Researcher: The target is a DUF6877 domain-containing protein from Clostridioides.

Target sequence: MKNTGNKVEINNIRELNDALNKYDIPFGILSDVDRRICDWMATGGNEDDAYIKQQYRYVENFINRFCD

Starting binder: SESEKEEALEYARRNLSALIKRTKDPEFKKEAEEILEKIEKLAEKAEDDVEGFPREVIKELLKILLKYAEVIKKEEEEQQ

Predicted starting complex, target first:
Amino acid sequence: MKNTGNKVEINNIRELNDALNKYDIPFGILSDVDRRICDWMATGGNEDDAYIKQQYRYVENFINRFCD
Amino acid sequence: SESEKEEALEYARRNLSALIKRTKDPEFKKEAEEILEKIEKLAEKAEDDVEGFPREVIKELLKILLKYAEVIKKEEEEQQ
Repeated sequence: MKNTGNKVEINNIRELNDALNKYDIPFGILSDVDRRICDWMATGGNEDDAYIKQQYRYVENFINRFCD
Repeated sequence: SESEKEEALEYARRNLSALIKRTKDPEFKKEAEEILEKIEKLAEKAEDDVEGFPREVIKELLKILLKYAEVIKKEEEEQQ
């Protein structure tokens, strides 16, 4: 029912944090995504980079596919 | 487990230190140090909580990461 169409969108760090508080995301995914974003920004990257947006898509796709 | 709790603490210390190095904003440094202190206090309460404490660490790091992104954008705009 809720896995048709795009029900959850994540486009910035605030929305990512909101999703992580609302949905039961496996710790491995949560940890990997947090590490990737943190390391990227600590080396001088920014939140508009494609790599960061891939992390948003990763979490978004998991939620929409596996969370009711 | 105690091993996962210690790994989460080490992760938090490493990430906050790296972010502080990337900016010289004294307010950001103060907030980052306060968040680390909060995380360490939570660790004292989370002796048997396998996923609860590491999950709280990640939530706190995401909050400070959001503030970091705002600080860096402001610094870049002021420097062109």

Modeller: Every structure and binding outcome here is a prediction, with no measurement behind it.

Researcher: What does Leu66Glu do to the binder?

Modeller: It is predicted to strengthen binding greatly. The starting design has no reliable docking arrangement, whereas Glu66, on helix 3, rests against the target's Ile13 and Arg14, forms a salt bridge with Arg14 and hydrogen-bonds to Asn17. Leucine can make neither polar bond, which probably explains the gain. This becomes the working design.

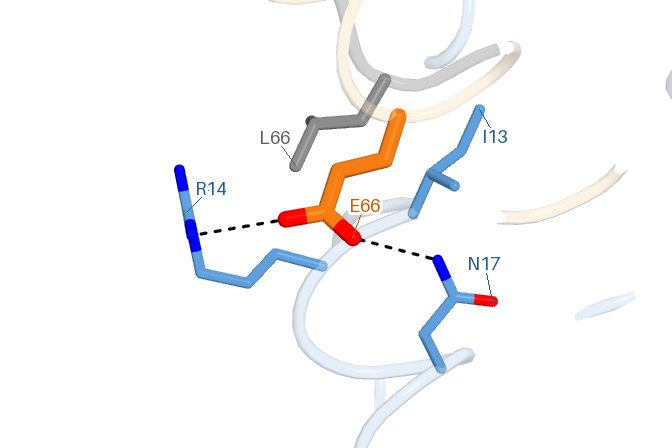
Leu66Glu beside target Ile13, Arg14 and Asn17, with the old side chain gray, the new one orange and target residues blue. These views use one predicted model apiece and draw its polar contacts as dashes; a bond that most other predictions lack is treated as absent in the text.

Researcher: What about Asn15Gln, on helix 1?

Modeller: It is predicted to be harmless, with no clear benefit. Asn15 touches target Cys38 and Ala42; the longer glutamine keeps Cys38, leaves Ala42 and hydrogen-bonds to Asp39. Binder Tyr11 and Tyr68 also gain hydrogen bonds, yet these additions bring no evident advantage. Asn15 stays.

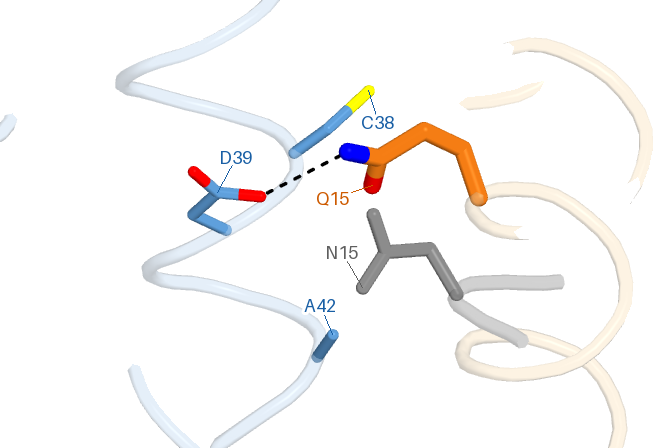
Asn15Gln with target Cys38, Asp39 and Ala42.

Researcher: And Arg22Gln/Glu66Leu?

Modeller: Computed binding goes down sharply, and the mutant has no dependable pose. Binder Arg22, on helix 1, lies against target Thr43 and Gly44 in the working design. Restoring Leu66 removes the groups that bond to target Arg14 and Asn17, which could be enough to explain the loss, so Gln22 cannot be judged separately.

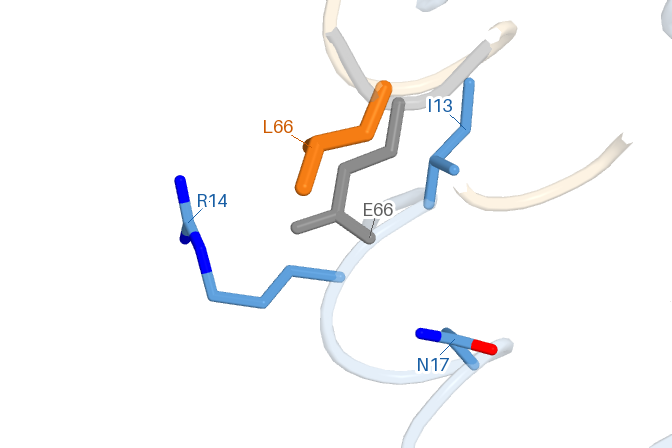
Glu66Leu with target Ile13, Arg14 and Asn17.

Researcher: How does Leu19Phe/Arg55Glu fare?

Modeller: The pair is predicted to be very damaging, leaving the binder's placement uncertain. Before the edits, Leu19 on helix 1 meets target Met41 and Ala42, while Arg55 on helix 3 touches Leu30 and hydrogen-bonds to the Ile25 backbone. Phenylalanine may be too bulky, and glutamate cannot donate that bond; either could be responsible.

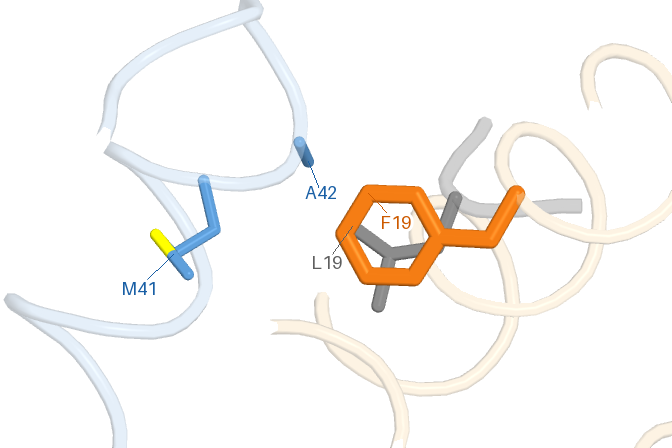
Leu19Phe near target Met41 and Ala42, with the mutant laid onto the earlier design's pose.

Researcher: What happens with Ala69Asp?

Modeller: This edit is predicted to weaken binding severely. Ala69, on helix 3, sits against target Glu47, and with aspartate no convincing complex emerges. A larger, negatively charged side chain beside that glutamate plausibly brings both crowding and repulsion.

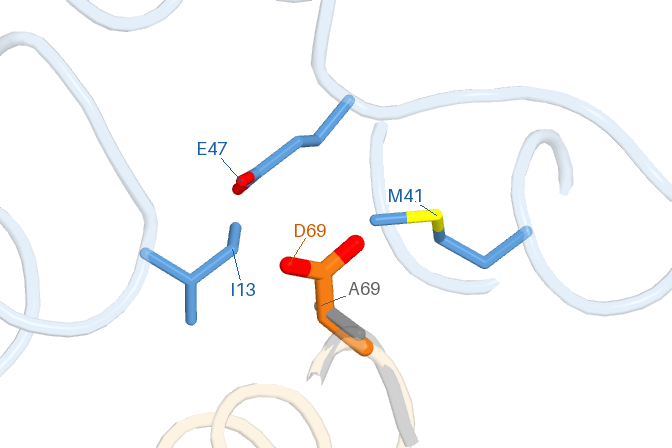
Ala69Asp with target Ile13, Met41 and Glu47.

Researcher: And Arg22Ser/Leu62Ser?

Modeller: Together they are predicted to be very harmful, and the docking becomes unreliable. Leu62, on helix 3, normally leans on target Asp34 and hydrogen-bonds through its backbone to Asn17. Serine retains the backbone but fills much less space, and Ser22 lacks arginine's reach toward target Thr43 and Gly44. Lost packing is a likely cause, at either site or both.

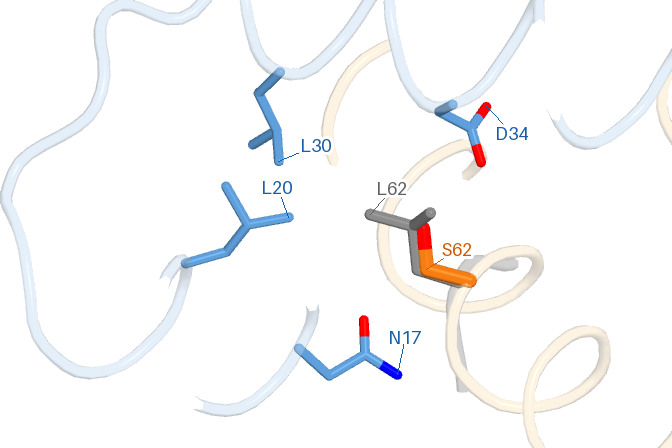
Leu62Ser near target Asn17, Leu20, Leu30 and Asp34, with the mutant laid onto the earlier design's pose.

Researcher: What comes of Ile35Thr/Tyr68Glu?

Modeller: They are predicted to boost binding substantially. Binder position 35, on helix 2, has no lasting target contact with either side chain, and Glu68 on helix 3 touches target Met41 as the tyrosine did. Helix 1 contacts shift: Tyr11 now packs against and hydrogen-bonds to target Asp34, while Ala18 leaves Ala42 and Leu19 leaves both Met41 and Ala42. The binder may be seated better, but the edited residues' contacts don't explain the gain, and neither edit can take sole credit. Both join Glu66 in the working design.

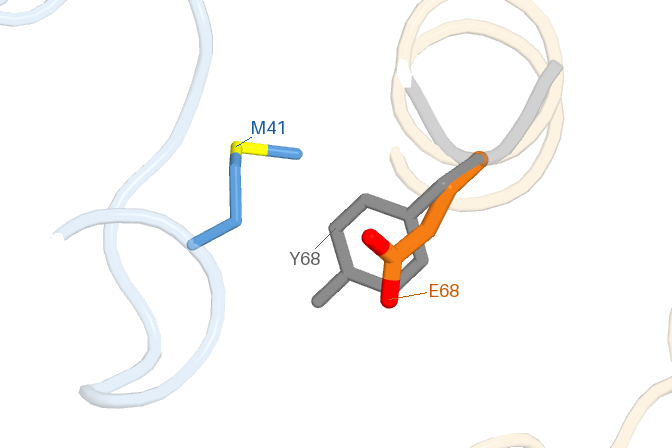
Tyr68Glu with target Met41.

Researcher: What does Leu19Phe do alone on this background?

Modeller: It is predicted to diminish binding. Leu19 now has no persistent target contact, and phenylalanine only grazes target Cys38. The ring may disturb the binder's own packing, though the contacts offer no clear reason.

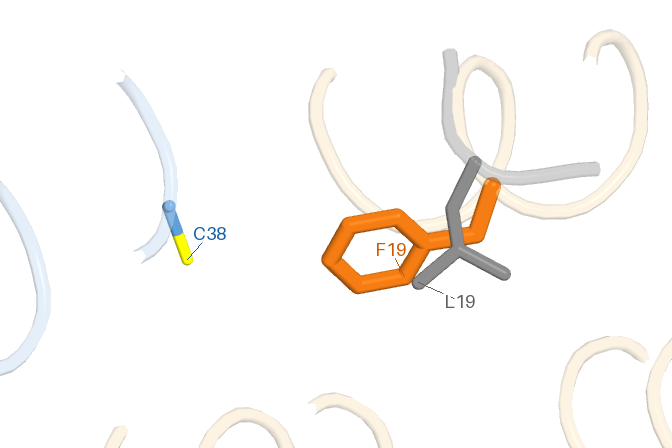
Leu19Phe with target Cys38.

Researcher: And Leu19Phe/Ala69Val?

Modeller: Computed binding goes down steeply. Phe19 reaches target Met41 and Ala42, Val69 still meets Glu47, and binder Arg14 gains a salt bridge to target Asp39. However, binder Leu61, Glu68 and Lys73 lose their packing against Asp34, Met41 and Glu47, respectively. The drop exceeds that for Phe19 alone, suggesting that the branched valine adds harm by displacing helix 3.

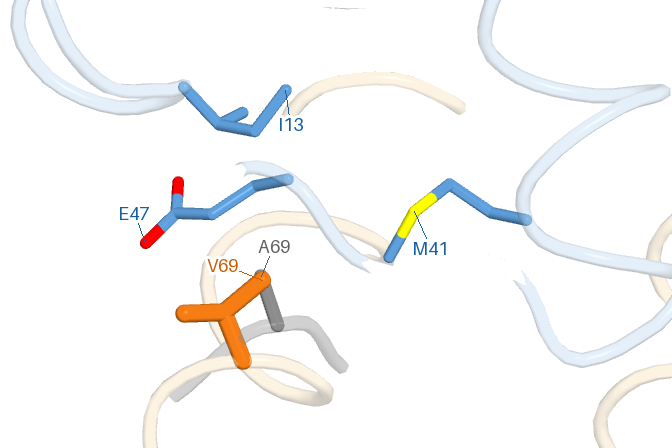
Ala69Val with target Ile13, Met41 and Glu47.

Researcher: What about Leu65Val, on helix 3?

Modeller: It is predicted to be tolerated, leaving binding about level. Leu65 nestles against target Ile37, Cys38 and Met41. Valine only brushes these and Ile13, and binder Asn15 loses Cys38. This hydrophobic patch seems to accept a smaller nonpolar side chain, but the working design keeps leucine.

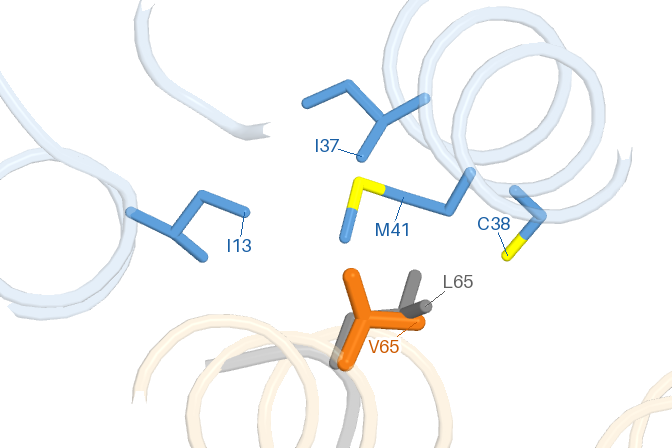
Leu65Val with target Ile13, Ile37, Cys38 and Met41.

Researcher: How does Asn15Met/Ala69Arg turn out?

Modeller: This mutant is predicted to be highly damaging. Met15 keeps target Cys38 and adds Ala42, and Arg69 makes a salt bridge with Glu47. Meanwhile, binder Tyr11 loses its hydrogen bond to Asp34, Leu61 parts from Asp34, and Glu68 from Met41. With the aspartate and valine results, this suggests position 69 has little room whatever the charge, although Met15 may share the blame.

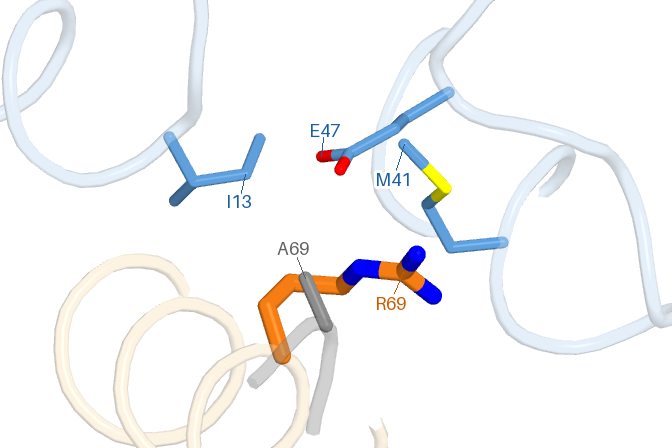
Ala69Arg with target Ile13, Met41 and Glu47.

Researcher: And Leu62Arg/Ala69Leu?

Modeller: They are predicted to weaken binding drastically, with no trustworthy pose remaining. Arginine could in principle pair with target Asp34, but it replaces a snug leucine with a long, charged chain. Leu69 again adds bulk beside target Glu47. Either might prevent helix 3 from settling.

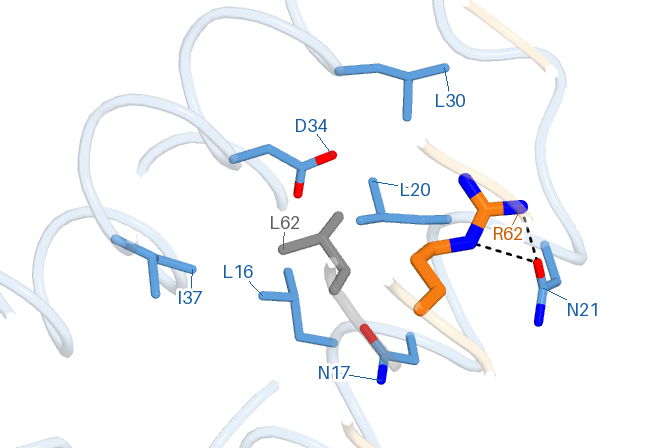
Leu62Arg with target Leu16, Asn17, Leu20, Asn21, Leu30, Asp34 and Ile37.

Researcher: What is the effect of Arg22Leu?

Modeller: It is predicted to be very harmful. In the working design Arg22 now touches target Ala42, whereas leucine keeps no stable contact. Arginine's length or charge may matter, which would fit the glutamine and serine mutants too, but that small contact hardly explains so large a loss.

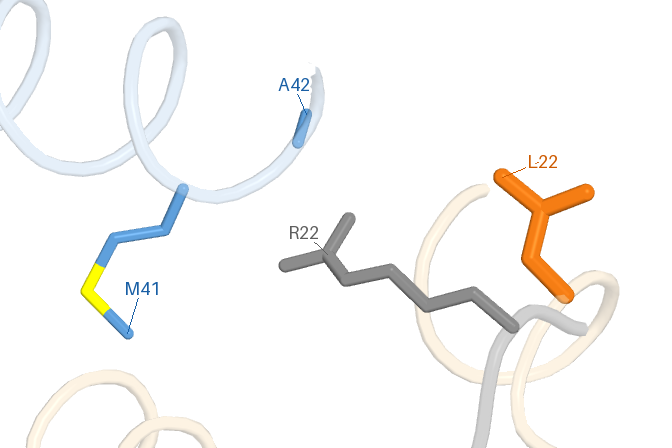
Arg22Leu with target Met41 and Ala42.

Researcher: What about Tyr11Leu/Leu61Phe?

Modeller: Computed binding goes down a long way. Tyr11 hydrogen-bonds to target Asp34 and the Arg35 backbone; leucine, lacking a hydroxyl, merely touches Ser31 and Arg35. Phe61, on helix 3, keeps Asp34 and adds Cys38, while binder Leu65 loses Cys38 and Met41. Binder Glu4 and Glu7 gain contact with target Phe27, suggesting a shifted pose. The missing bonds, the added bulk or both may be the cause.

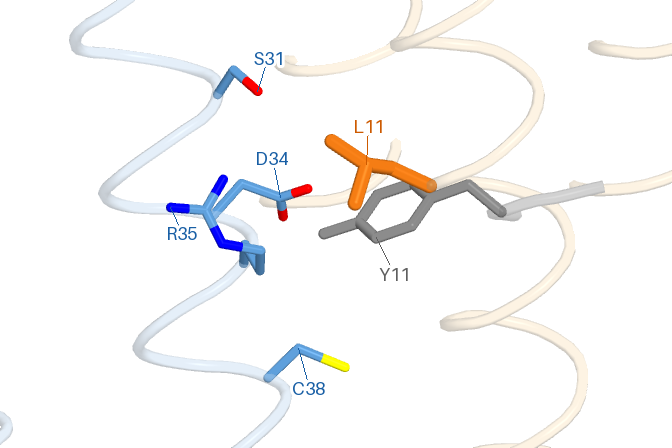
Tyr11Leu with target Ser31, Asp34, Arg35 and Cys38.

Researcher: And Arg55Gln/Leu65Tyr?

Modeller: The combination is predicted to diminish binding greatly. Gln55 hydrogen-bonds to the backbone of target Tyr23 instead of Ile25, and leaves Leu30. Tyr65 bonds to Asp34 and keeps Cys38 but abandons Ile37 and Met41. Helix 1 gains contacts with target Phe27, while binder Ile58 loses Ser31 and Leu62 loses its bond to Asn17. The new hydrogen bonds apparently fail to make up for the altered fit, and the edits' shares are unclear.

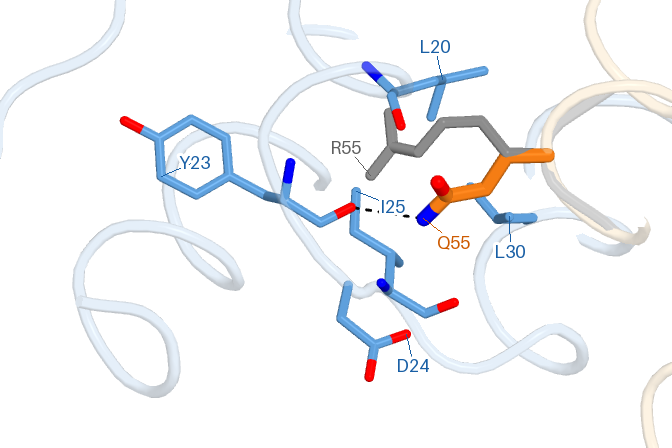
Arg55Gln with target Leu20, Tyr23, Asp24, Ile25 and Leu30, with the old binder laid onto the new pose.

Researcher: What does Glu68Val/Lys73Asn do?

Modeller: It is predicted to weaken binding. Val68 scarcely reaches target Met41. Lys73, on helix 3, forms salt bridges with target Glu47 and Asp48, whereas neutral asparagine offers just a hydrogen bond to Glu47. Binder Leu19 regains Met41 and Ala42, but Tyr11 loses its packing against Asp34. Removing the positive charge is a plausible cause, though Val68 may contribute.

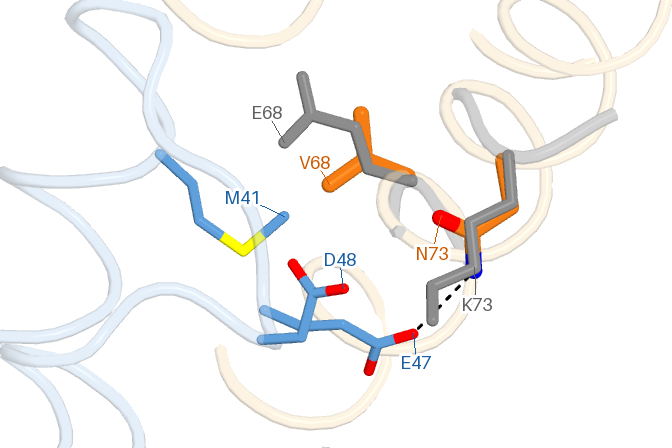
Glu68Val/Lys73Asn with target Met41, Glu47 and Asp48.

Researcher: Which design comes out best overall?

Modeller: The one carrying Ile35Thr/Leu66Glu/Tyr68Glu, which has a confidently modelled interface and far stronger predicted binding than the start.

Final binder: SESEKEEALEYARRNLSALIKRTKDPEFKKEAEETLEKIEKLAEKAEDDVEGFPREVIKELLKILEKEAEVIKKEEEEQQ

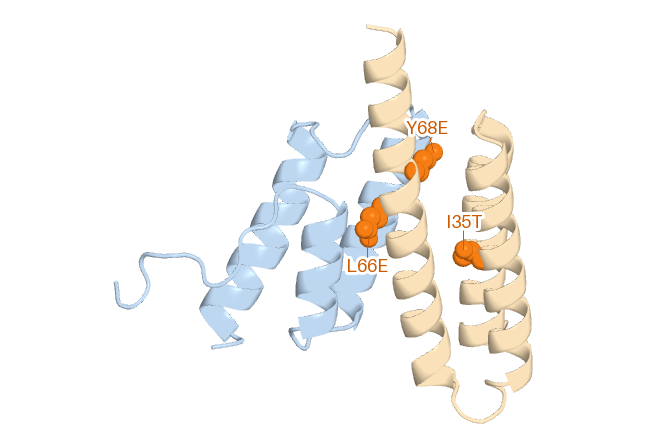
The final complex, with the target pale blue, the binder pale orange and side chains that differ from the start as orange spheres.

Researcher: What does this target want from a binder?

Modeller: The predictions favor an interface carried mainly by helix 3, with nonpolar packing flanked by polar bonds. Binder Pro54 and Ile58 cover target Phe27, Leu61 and Leu62 lie against Asp34, and leucine or valine at 65 meets Ile37, Cys38 and Met41.

The clearest single gain is glutamate at 66, facing target Arg14 and Asn17. The predictions also favor a small alanine at 69 and arginine at 22. Support comes only from paired edits for Thr35 with Glu68, for Tyr11 bonding to target Asp34, for Arg55 reaching the Ile25 backbone, and for Lys73 beside Glu47 and Asp48. Position 15 accepts asparagine or glutamine.

They disfavor enlarging Ala69, phenylalanine at 19 and leucine at 22, and, less certainly, replacing Leu62 or putting aromatic rings at 61 or 65. A new salt bridge or hydrogen bond appears to be a poor trade when the surrounding fit is lost.